Working Through Substitutions in a Minibinder for a TROVE Domain-Containing Protein

The target is a TROVE domain-containing protein from Bacteroidales, and the sequence shown may be only one domain of it.

Target sequence: MKNFGSTVSFTRERNADIMRVFRQKLAESQSIRMDDICRQVADSPSSRFWVSAERAAVVISAMEAGRALPCLTKMKQEMFNEIFKRYKQLRLIHPEESLLNLVAVIVNQPAPKFYFTPRTVREFVRRIRKGWYDRAQHSKPNLQNPADSPKNPYGPQ

Starting binder, a 66-residue minibinder: NDMEDKEKIAEILMELQEVVKTKDTGDKEKNKRSLEKAKKLIKKVDFKKHKEDKKHIEFLLSLIKQ

Predicted structure:
Amino acid sequence: MKNFGSTVSFTRERNADIMRVFRQKLAESQSIRMDDICRQVADSPSSRFWVSAERAAVVISAMEAGRALPCLTKMKQEMFNEIFKRYKQLRLIHPEESLLNLVAVIVNQPAPKFYFTPRTVREFVRRIRKGWYDRAQHSKPNLQNPADSPKNPYGPQ
Amino acid sequence: NDMEDKEKIAEILMELQEVVKTKDTGDKEKNKRSLEKAKKLIKKVDFKKHKEDKKHIEFLLSLIKQ
């Protein structure tokens, strides 16, 4: 079975997906404008939905029950709307399968975009190139701080 | 090769744009290191096919010197 989902594996795979597309858009560029490249990455299909099956299952369960979805950004709402649409279609085929199992299948499918802002993409690229995620493996306290940008407690990180 | 040059140009732009952004408010030693890293990378890039990027880099360098 693939997807043995540790937080480290999820982060590594997400970062690899972002850099795959970043390098693709870089290769296609005639002149390099970082804001434009990051926008193109944000609008590109991603290899999967970058959300855990457990988190998505909580949100999809609330949507199915007609409950309000508190504190979701516009990007997160768009992402979960797409996941929910696929969930409804997959439920028709598998009427007795658990919600978590159906959502787990869906979040591992190719997604129509990353659901990150271009600013968030730029920050991911910056941190990946600086080796930030390698250093974080040691639970080392932040230096100056998350000085690269304003704090974003919601990010898909 | 051309892709290697593009990757270096992207890194140069990220370093220089950060220095420009934090020139007056950031850690001066960190900005010195970023600028030196960018200058070393600039020497390794063949700009023959990247003339517009060379202009952009020169503009950013001029802002840092102000």
């Amino acid at each position: 079975m693939k997807n043995f989902g540790s937080t480290v594996s999820f982060t590594r795979e997400r970062n690899a997906d972002i850099m795959r597309v970043f390098r693709q858009k870089l290769a296609e560029s005639q002149s390099i404008r970082m804001d434009d490249i990051c926008r193109q990455v944000a609008d590109s299909p991603s290899s999967r939905f970058w959300v855990s099956a457990e988190r998505a299952a909580v949100v999809i369960s609330a949507m199915e029950a007609g409950r309000a979805l508190p504190c979701l950004t516009k990007m997160k709402q768009e992402m979960f709307n797409e996941i929910f649409k696929r969930y409804k279609q997959l439920r028709l085929i598998h009427p007795e399968e658990s919600l978590l199992n159906l959502v787990a299948v869906i979040v591992n499918q190719p997604a129509p975009k990353f659901y990150f802002t271009p600013r968030t993409v730029r920050e991911f690229v910056r941190r990946i190139r600086k080796g930030w995620y390698d250093r974080a493996q040691h639970s080392k306290p932040n230096l100056q701080n998350p000085a690269d940008s304003p704090k974003n407690p919601y990010g898909p990180q | 090769n051309d892709m290697e040059d593009k990757e270096k140009i992207a890194e140069i732009l990220m370093e220089l744009q950060e220095v420009v952004k934090t020139k007056d408010t950031g850690d001066k030693e960190k900005n010195k290191r970023s600028l030196e890293k960018a200058k070393k990378l600039i020497k390794k890039v063949d700009f023959k096919k990247h003339k517009e990027d060379k202009k952009h880099i020169e503009f950013l360098l001029s802002l840092i010197k102000q």

Every structure and every verdict on binding here is computed; none comes from a laboratory measurement.

Problem: The first step makes the substitution K6S in helix 1 of the binder. In the starting design, which is the first incumbent, K6 uses its side chain to hydrogen-bond to the backbone of the target's L26, A27 and S29, and it also rests against L26 and I32. Is K6S an upgrade?

Solution: No, it is predicted to be a large downgrade, and the starting design remains the incumbent. The model no longer settles on a reliable placement for the binder, so no new contacts can be read for S6. Serine is polar but much shorter than lysine, so it probably cannot cover the same stretch of target.

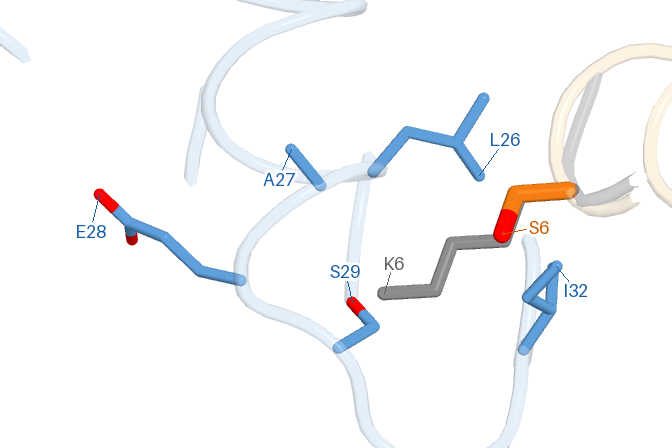
K6S in the binder, laid onto the earlier design's pose, with the old side chain in gray, the new one in orange and the target's L26, A27, E28, S29 and I32 in blue. Here and below, any dashes link polar atoms that lie close in one sampled model; the discussion ignores those that don't recur across predictions.

Problem: The next step is E18D, further along helix 1. E18 has no steady contact with the target. The substitution keeps the negative charge and shortens the side chain. Assess whether the E18D variant is likely to gain or lose affinity for the target.

Solution: It is predicted to gain affinity, and it becomes the incumbent. D18 now forms salt bridges with the target's R122 and R126. The binder's K30, whose positive charge sat close to R126, no longer does so. Since both acids carry the same charge, the likely difference is size: the shorter side chain seems to suit this spot better.

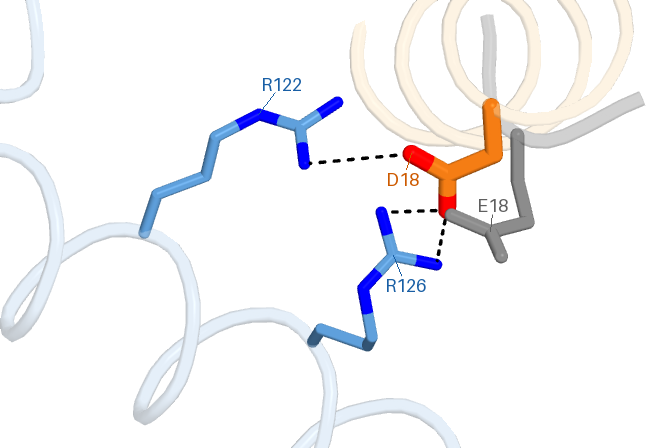
E18D in the binder, with the target's R122 and R126.

Problem: This step tries I9H, again in helix 1. I9 is a greasy side chain resting against the target's I32. Say whether I9H raises binding.

Solution: It doesn't; the model lowers predicted binding by a wide margin, and the incumbent keeps I9. H9 still rests against I32, so the listed contact survives and does not explain the size of the loss. A plausible reason is that histidine is more polar than isoleucine and so a poorer partner for a greasy neighbor.

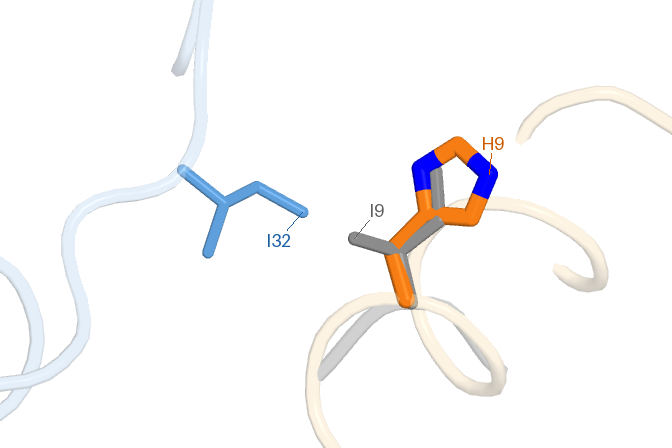
I9H in the binder, with the target's I32.

Problem: Attention moves to helix 3 with D53I. D53 hydrogen-bonds through its side chain to the backbone of the target's I32 and touches both S31 and I32. Assume D53I were introduced. Is binding to the target predicted to drop?

Solution: Yes, it is predicted to drop sharply, and D53 stays in the incumbent. I53 still rests against I32, but the hydrogen bond and the contact with S31 are gone. Elsewhere, K6 loses its bond to the backbone of L26 and D18 loses its salt bridge with R126, while M14 picks up a contact with R129. Isoleucine's side chain cannot hydrogen-bond, which probably accounts for part of the loss.

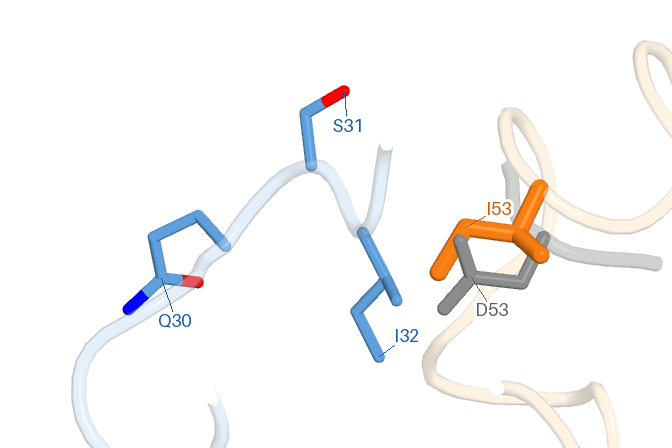
D53I in the binder, with the target's Q30, S31 and I32.

Problem: The step is A10S in helix 1. A10 is a small side chain whose one contact is with the target's L26. Serine is nearly as small but adds a hydroxyl group. Does the A10S variant outperform the running best at binding?

Solution: Yes, it is predicted to outperform it, and it takes over as the incumbent. S10 keeps the contact with L26 and adds a hydrogen bond to the target's R129. H56 also gains a hydrogen bond to R33, while L13 loses its contact with M34. The likely benefit is a polar group gained beside an arginine at little cost in size.

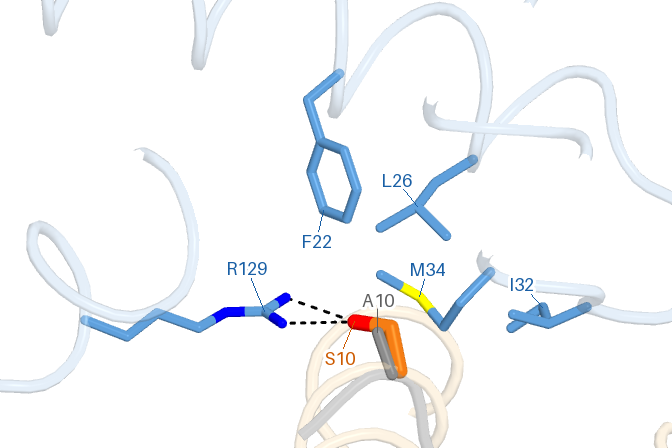
A10S in the binder, with the target's F22, L26, I32, M34 and R129.

Problem: The neighboring residue changes next, with E11P. In the incumbent, E11 lies against the target's R129 from within helix 1. Is E11P an upgrade?

Solution: No, the prediction is a steep downgrade, and E11 is kept. P11 has no steady contact with the target, and the whole pose shifts. E7 suffers too, losing its contact with L26 along with its salt bridge and backbone hydrogen bond to R129. Proline fits poorly in the middle of a helix, so a disturbed helix 1 is a reasonable suspect.

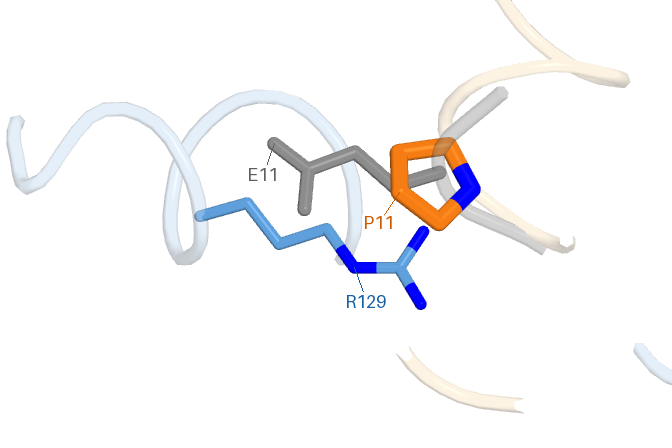
E11P in the binder, with the target's R129.

Problem: Position 6 returns with a different replacement, K6M. K6 still hydrogen-bonds to the backbone of the target's L26, A27 and S29, and it rests against I32. Methionine is also long and flexible, but it is uncharged. Assess whether the K6M variant is likely to gain or lose affinity for the target.

Solution: It is likely to lose affinity, and by a large amount in the prediction, so K6 remains. The model again finds no placement it can trust, and no contacts can be assigned to M6. Methionine comes close to lysine's length but lacks its charged, hydrogen-bonding end. Taken with K6S, this suggests the site needs both reach and that polar tip.

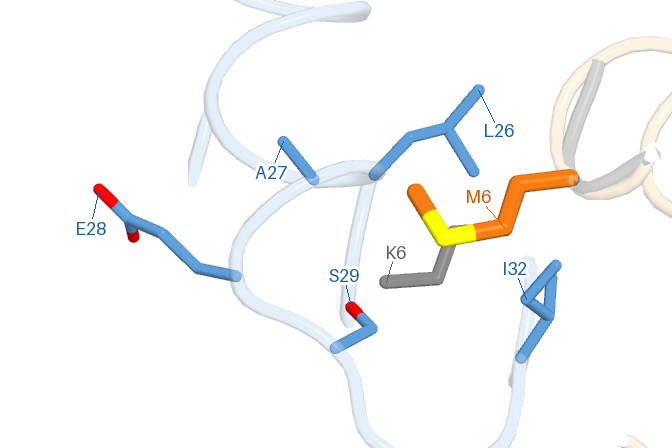
K6M in the binder, laid onto the earlier design's pose, with the target's L26, A27, E28, S29 and I32.

Problem: This step is D18T. D18 now holds a salt bridge with the target's R122. Threonine is similar in size and polar, but it has no charge. Say whether D18T raises binding.

Solution: It doesn't; predicted binding falls heavily, and D18 stays. The variant yields no dependable pose, so what T18 would touch is unknown. The simplest inference is that an uncharged side chain cannot replace the charge pairing with arginine.

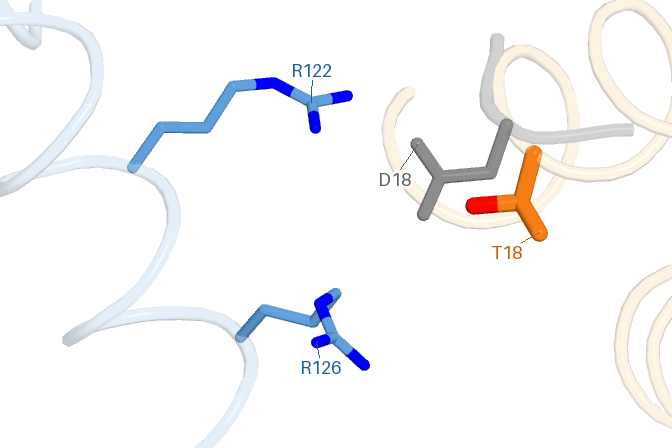
D18T in the binder, laid onto the earlier design's pose, with the target's R122 and R126.

Problem: Position 9 is tried again, this time with I9E. I9 still makes its single greasy contact with the target's I32. Assume I9E were introduced. Is binding to the target predicted to drop?

Solution: Yes, a large drop is predicted, and the incumbent is unchanged. The modelled complex loses its confident arrangement, leaving no contacts to describe for E9. A negative charge is a poor match for isoleucine, and the result agrees with I9H in disfavoring polar side chains here.

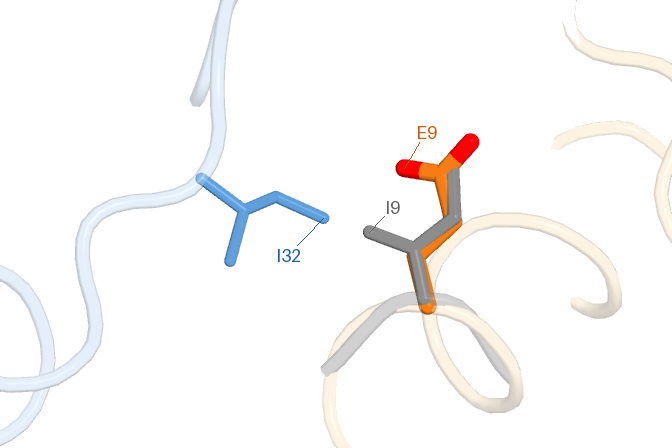
I9E in the binder, laid onto the earlier design's pose, with the target's I32.

Problem: Back in helix 3, the substitution is H56Q. H56 hydrogen-bonds to the target's R33 and rests against it. Glutamine is also polar, but it has no ring. Does the H56Q variant outperform the running best at binding?

Solution: Yes, it is predicted to do better, and it becomes the incumbent. Q56 gives up R33 and hydrogen-bonds through its side chain to the backbone of the target's I32 instead. Glutamine's flexible, polar side chain probably makes that exchange possible, though the contacts alone do not show why it should be the better bargain.

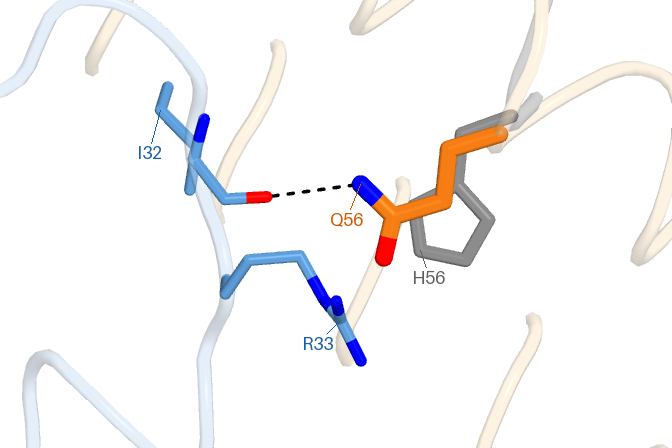
H56Q in the binder, with the target's I32 and R33.

Problem: The same position changes again, with Q56V. Q56 has one contact, its side-chain hydrogen bond to the backbone of the target's I32. Valine is smaller and greasy. Is Q56V an upgrade?

Solution: No, it is a predicted downgrade, though not among the steepest, and Q56 is retained. V56 has only a marginal contact with R33. Valine's side chain cannot form hydrogen bonds, so losing the link to I32 is the likely cost.

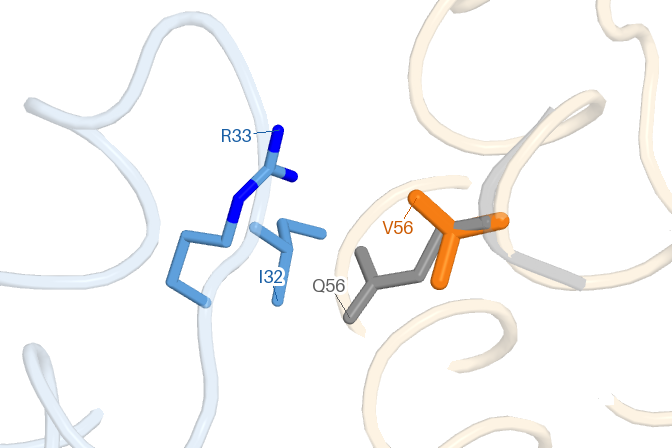
Q56V in the binder, with the target's I32 and R33.

Problem: This step is D18E, which puts the starting residue back at position 18 in the improved background. D18 forms a salt bridge with the target's R122. Assess whether the D18E variant is likely to gain or lose affinity for the target.

Solution: It is likely to lose affinity, with a large predicted fall, so D18 is kept. E18 makes no steady contact with the target, and M14 loses its backbone hydrogen bond to R122. The charge is the same, so the extra length is again the probable problem, in line with what E18D showed.

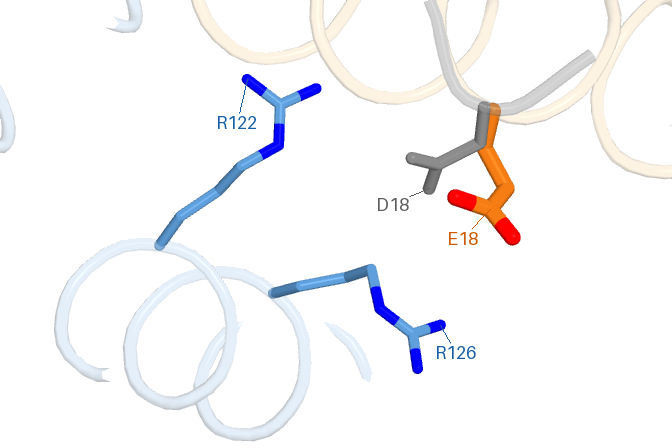
D18E in the binder, with the target's R122 and R126.

Problem: Position 11 gets a gentler replacement, E11Q. E11 lies against the target's R129. Glutamine has nearly the same size and shape but no negative charge. Say whether E11Q raises binding.

Solution: It doesn't; it lowers predicted binding greatly, and E11 stays. No trustworthy pose emerges, so the contacts of Q11 cannot be given. With size almost unchanged, the missing negative charge near an arginine is the likeliest cause.

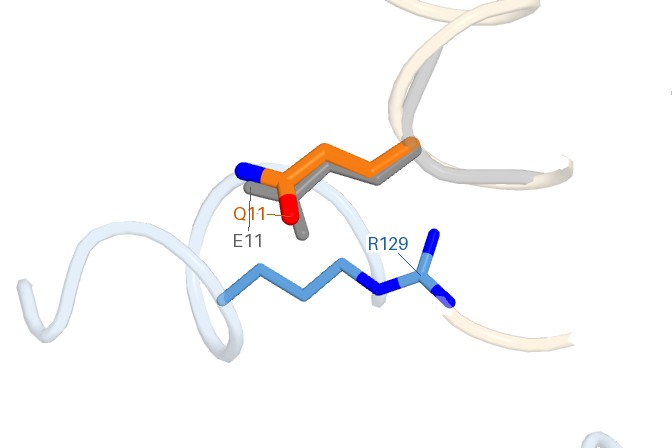
E11Q in the binder, laid onto the earlier design's pose, with the target's R129.

Problem: The substitution is M14P in helix 1. M14 touches the target's M34, R122, V125 and R126, and its backbone hydrogen-bonds to R122. Assume M14P were introduced. Is binding to the target predicted to drop?

Solution: Yes, a large drop is predicted, and M14 remains in the incumbent. P14 touches only M34. S10 gains a backbone hydrogen bond to R129, but Q56 loses its bond to I32. Proline is both smaller than methionine and ill-suited to the inside of a helix, and this variant cannot separate the two effects.

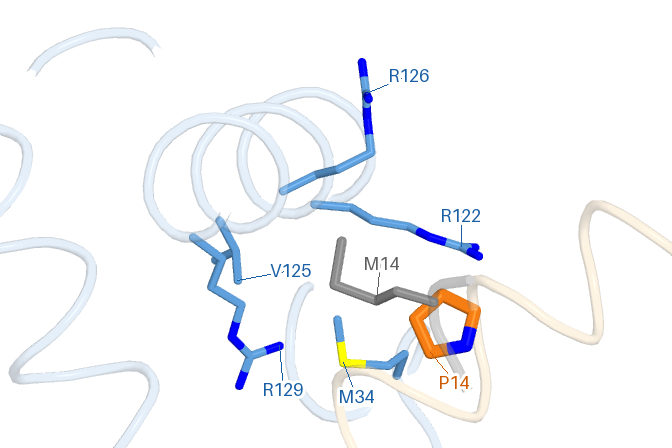
M14P in the binder, with the target's M34, R122, V125, R126 and R129.

Problem: One residue earlier, the step is L13Q. L13 rests its greasy side chain against the target's I32 and M34. Glutamine is similar in size but polar. Does the L13Q variant outperform the running best at binding?

Solution: No, it is predicted to underperform by a wide margin, and L13 is kept. Q13 does form side-chain hydrogen bonds to the backbone of I32 and M34, and it still touches I32. However, its contact with the M34 side is no longer a packing one, and Q56 loses its own bond to I32. The new bonds evidently do not compensate in the model, perhaps because a polar group sits badly among greasy neighbors.

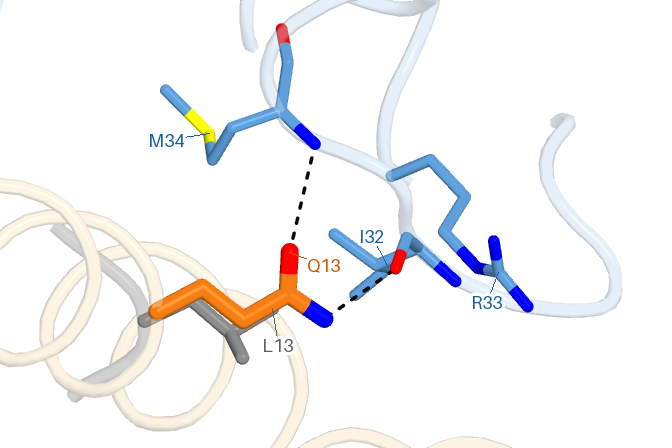
L13Q in the binder, with the target's I32, R33 and M34.

Problem: Position 56 is revisited with Q56L. Q56 hydrogen-bonds to the backbone of the target's I32. Leucine is close to glutamine in size but greasy. Is Q56L an upgrade?

Solution: No, the prediction is a plain downgrade, and Q56 stays. L56 makes only faint contact with I32 and R33. Leucine is larger than valine yet also falls short, which suggests that the missing hydrogen bond matters more than bulk.

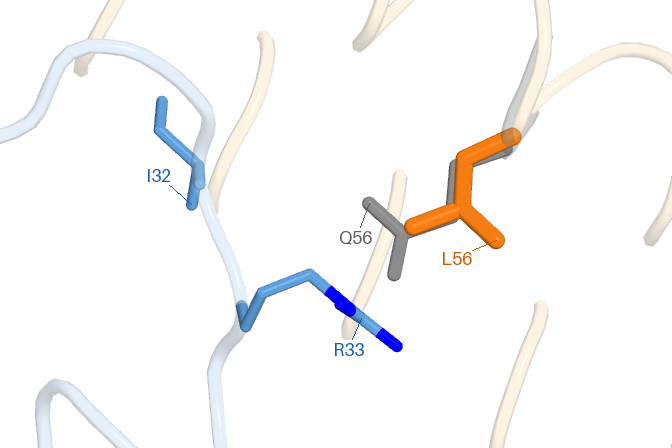
Q56L in the binder, with the target's I32 and R33.

Problem: This step is E52D in helix 3. E52 only grazes the target's S31, and the substitution shortens the side chain while keeping its charge. Assess whether the E52D variant is likely to gain or lose affinity for the target.

Solution: Likely neither; predicted affinity holds about level, and the incumbent keeps E52. D52 grazes S31 just as E52 does. With so slight a contact before and after, there is little for the change in length to affect.

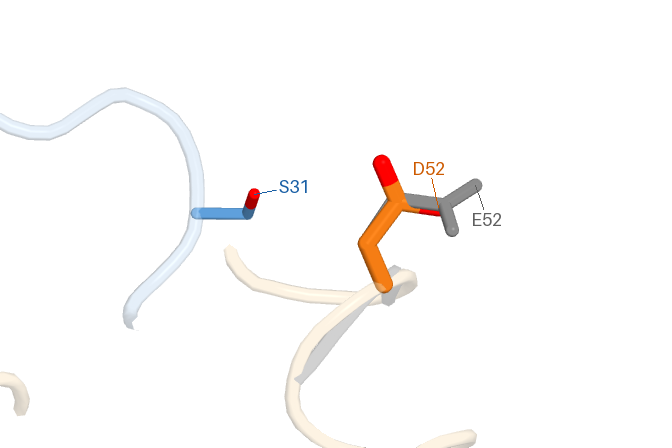
E52D in the binder, with the target's S31.

The overall best is therefore the incumbent carrying E18D, A10S and H56Q. It is predicted to bind far better than the starting design.

Final binder: NDMEDKEKISEILMELQDVVKTKDTGDKEKNKRSLEKAKKLIKKVDFKKHKEDKKQIEFLLSLIKQ

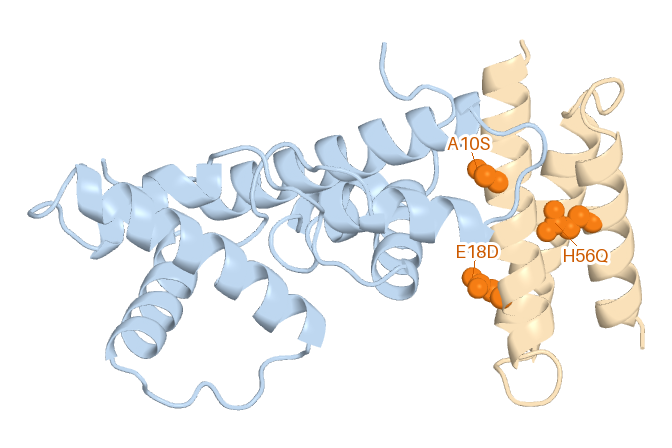
The whole final complex, with the target in pale blue, the binder in pale orange and the side chains that differ from the start as orange spheres.

What the predictions favor in a binder for this target is a helix 1 that matches greasy and charged patches in turn. Around the target's I32 and M34, positions 9 and 13 call for greasy side chains: isoleucine beats histidine and glutamic acid at 9, and leucine beats glutamine at 13. M14 spans M34, R122, V125 and R126, but only proline was tried there, so the lesson is to avoid proline rather than that methionine is essential.

The target's arginines favor negative charge, placed with care. Position 18 favors aspartic acid, while glutamic acid and threonine both fall behind. Position 11 favors glutamic acid over glutamine and proline. E7 pairs with R23 and R129 in the final model, though it was never varied. Position 10 does better with a small hydroxyl side chain than with alanine.

The target's exposed backbone wants hydrogen-bonding partners. K6 serves L26, A27 and S29, and neither a short polar residue nor a long uncharged one replaces it. In helix 3, D53 and Q56 both reach the backbone of I32, and greasy substitutes at either position are predicted to weaken binding. Position 52, at the edge, appears tolerant of a change in length.

The predictions therefore advise against polar groups facing I32, proline within helix 1, and loss of the acids that face the arginines. A new hydrogen bond is no guarantee of a gain, as L13Q shows.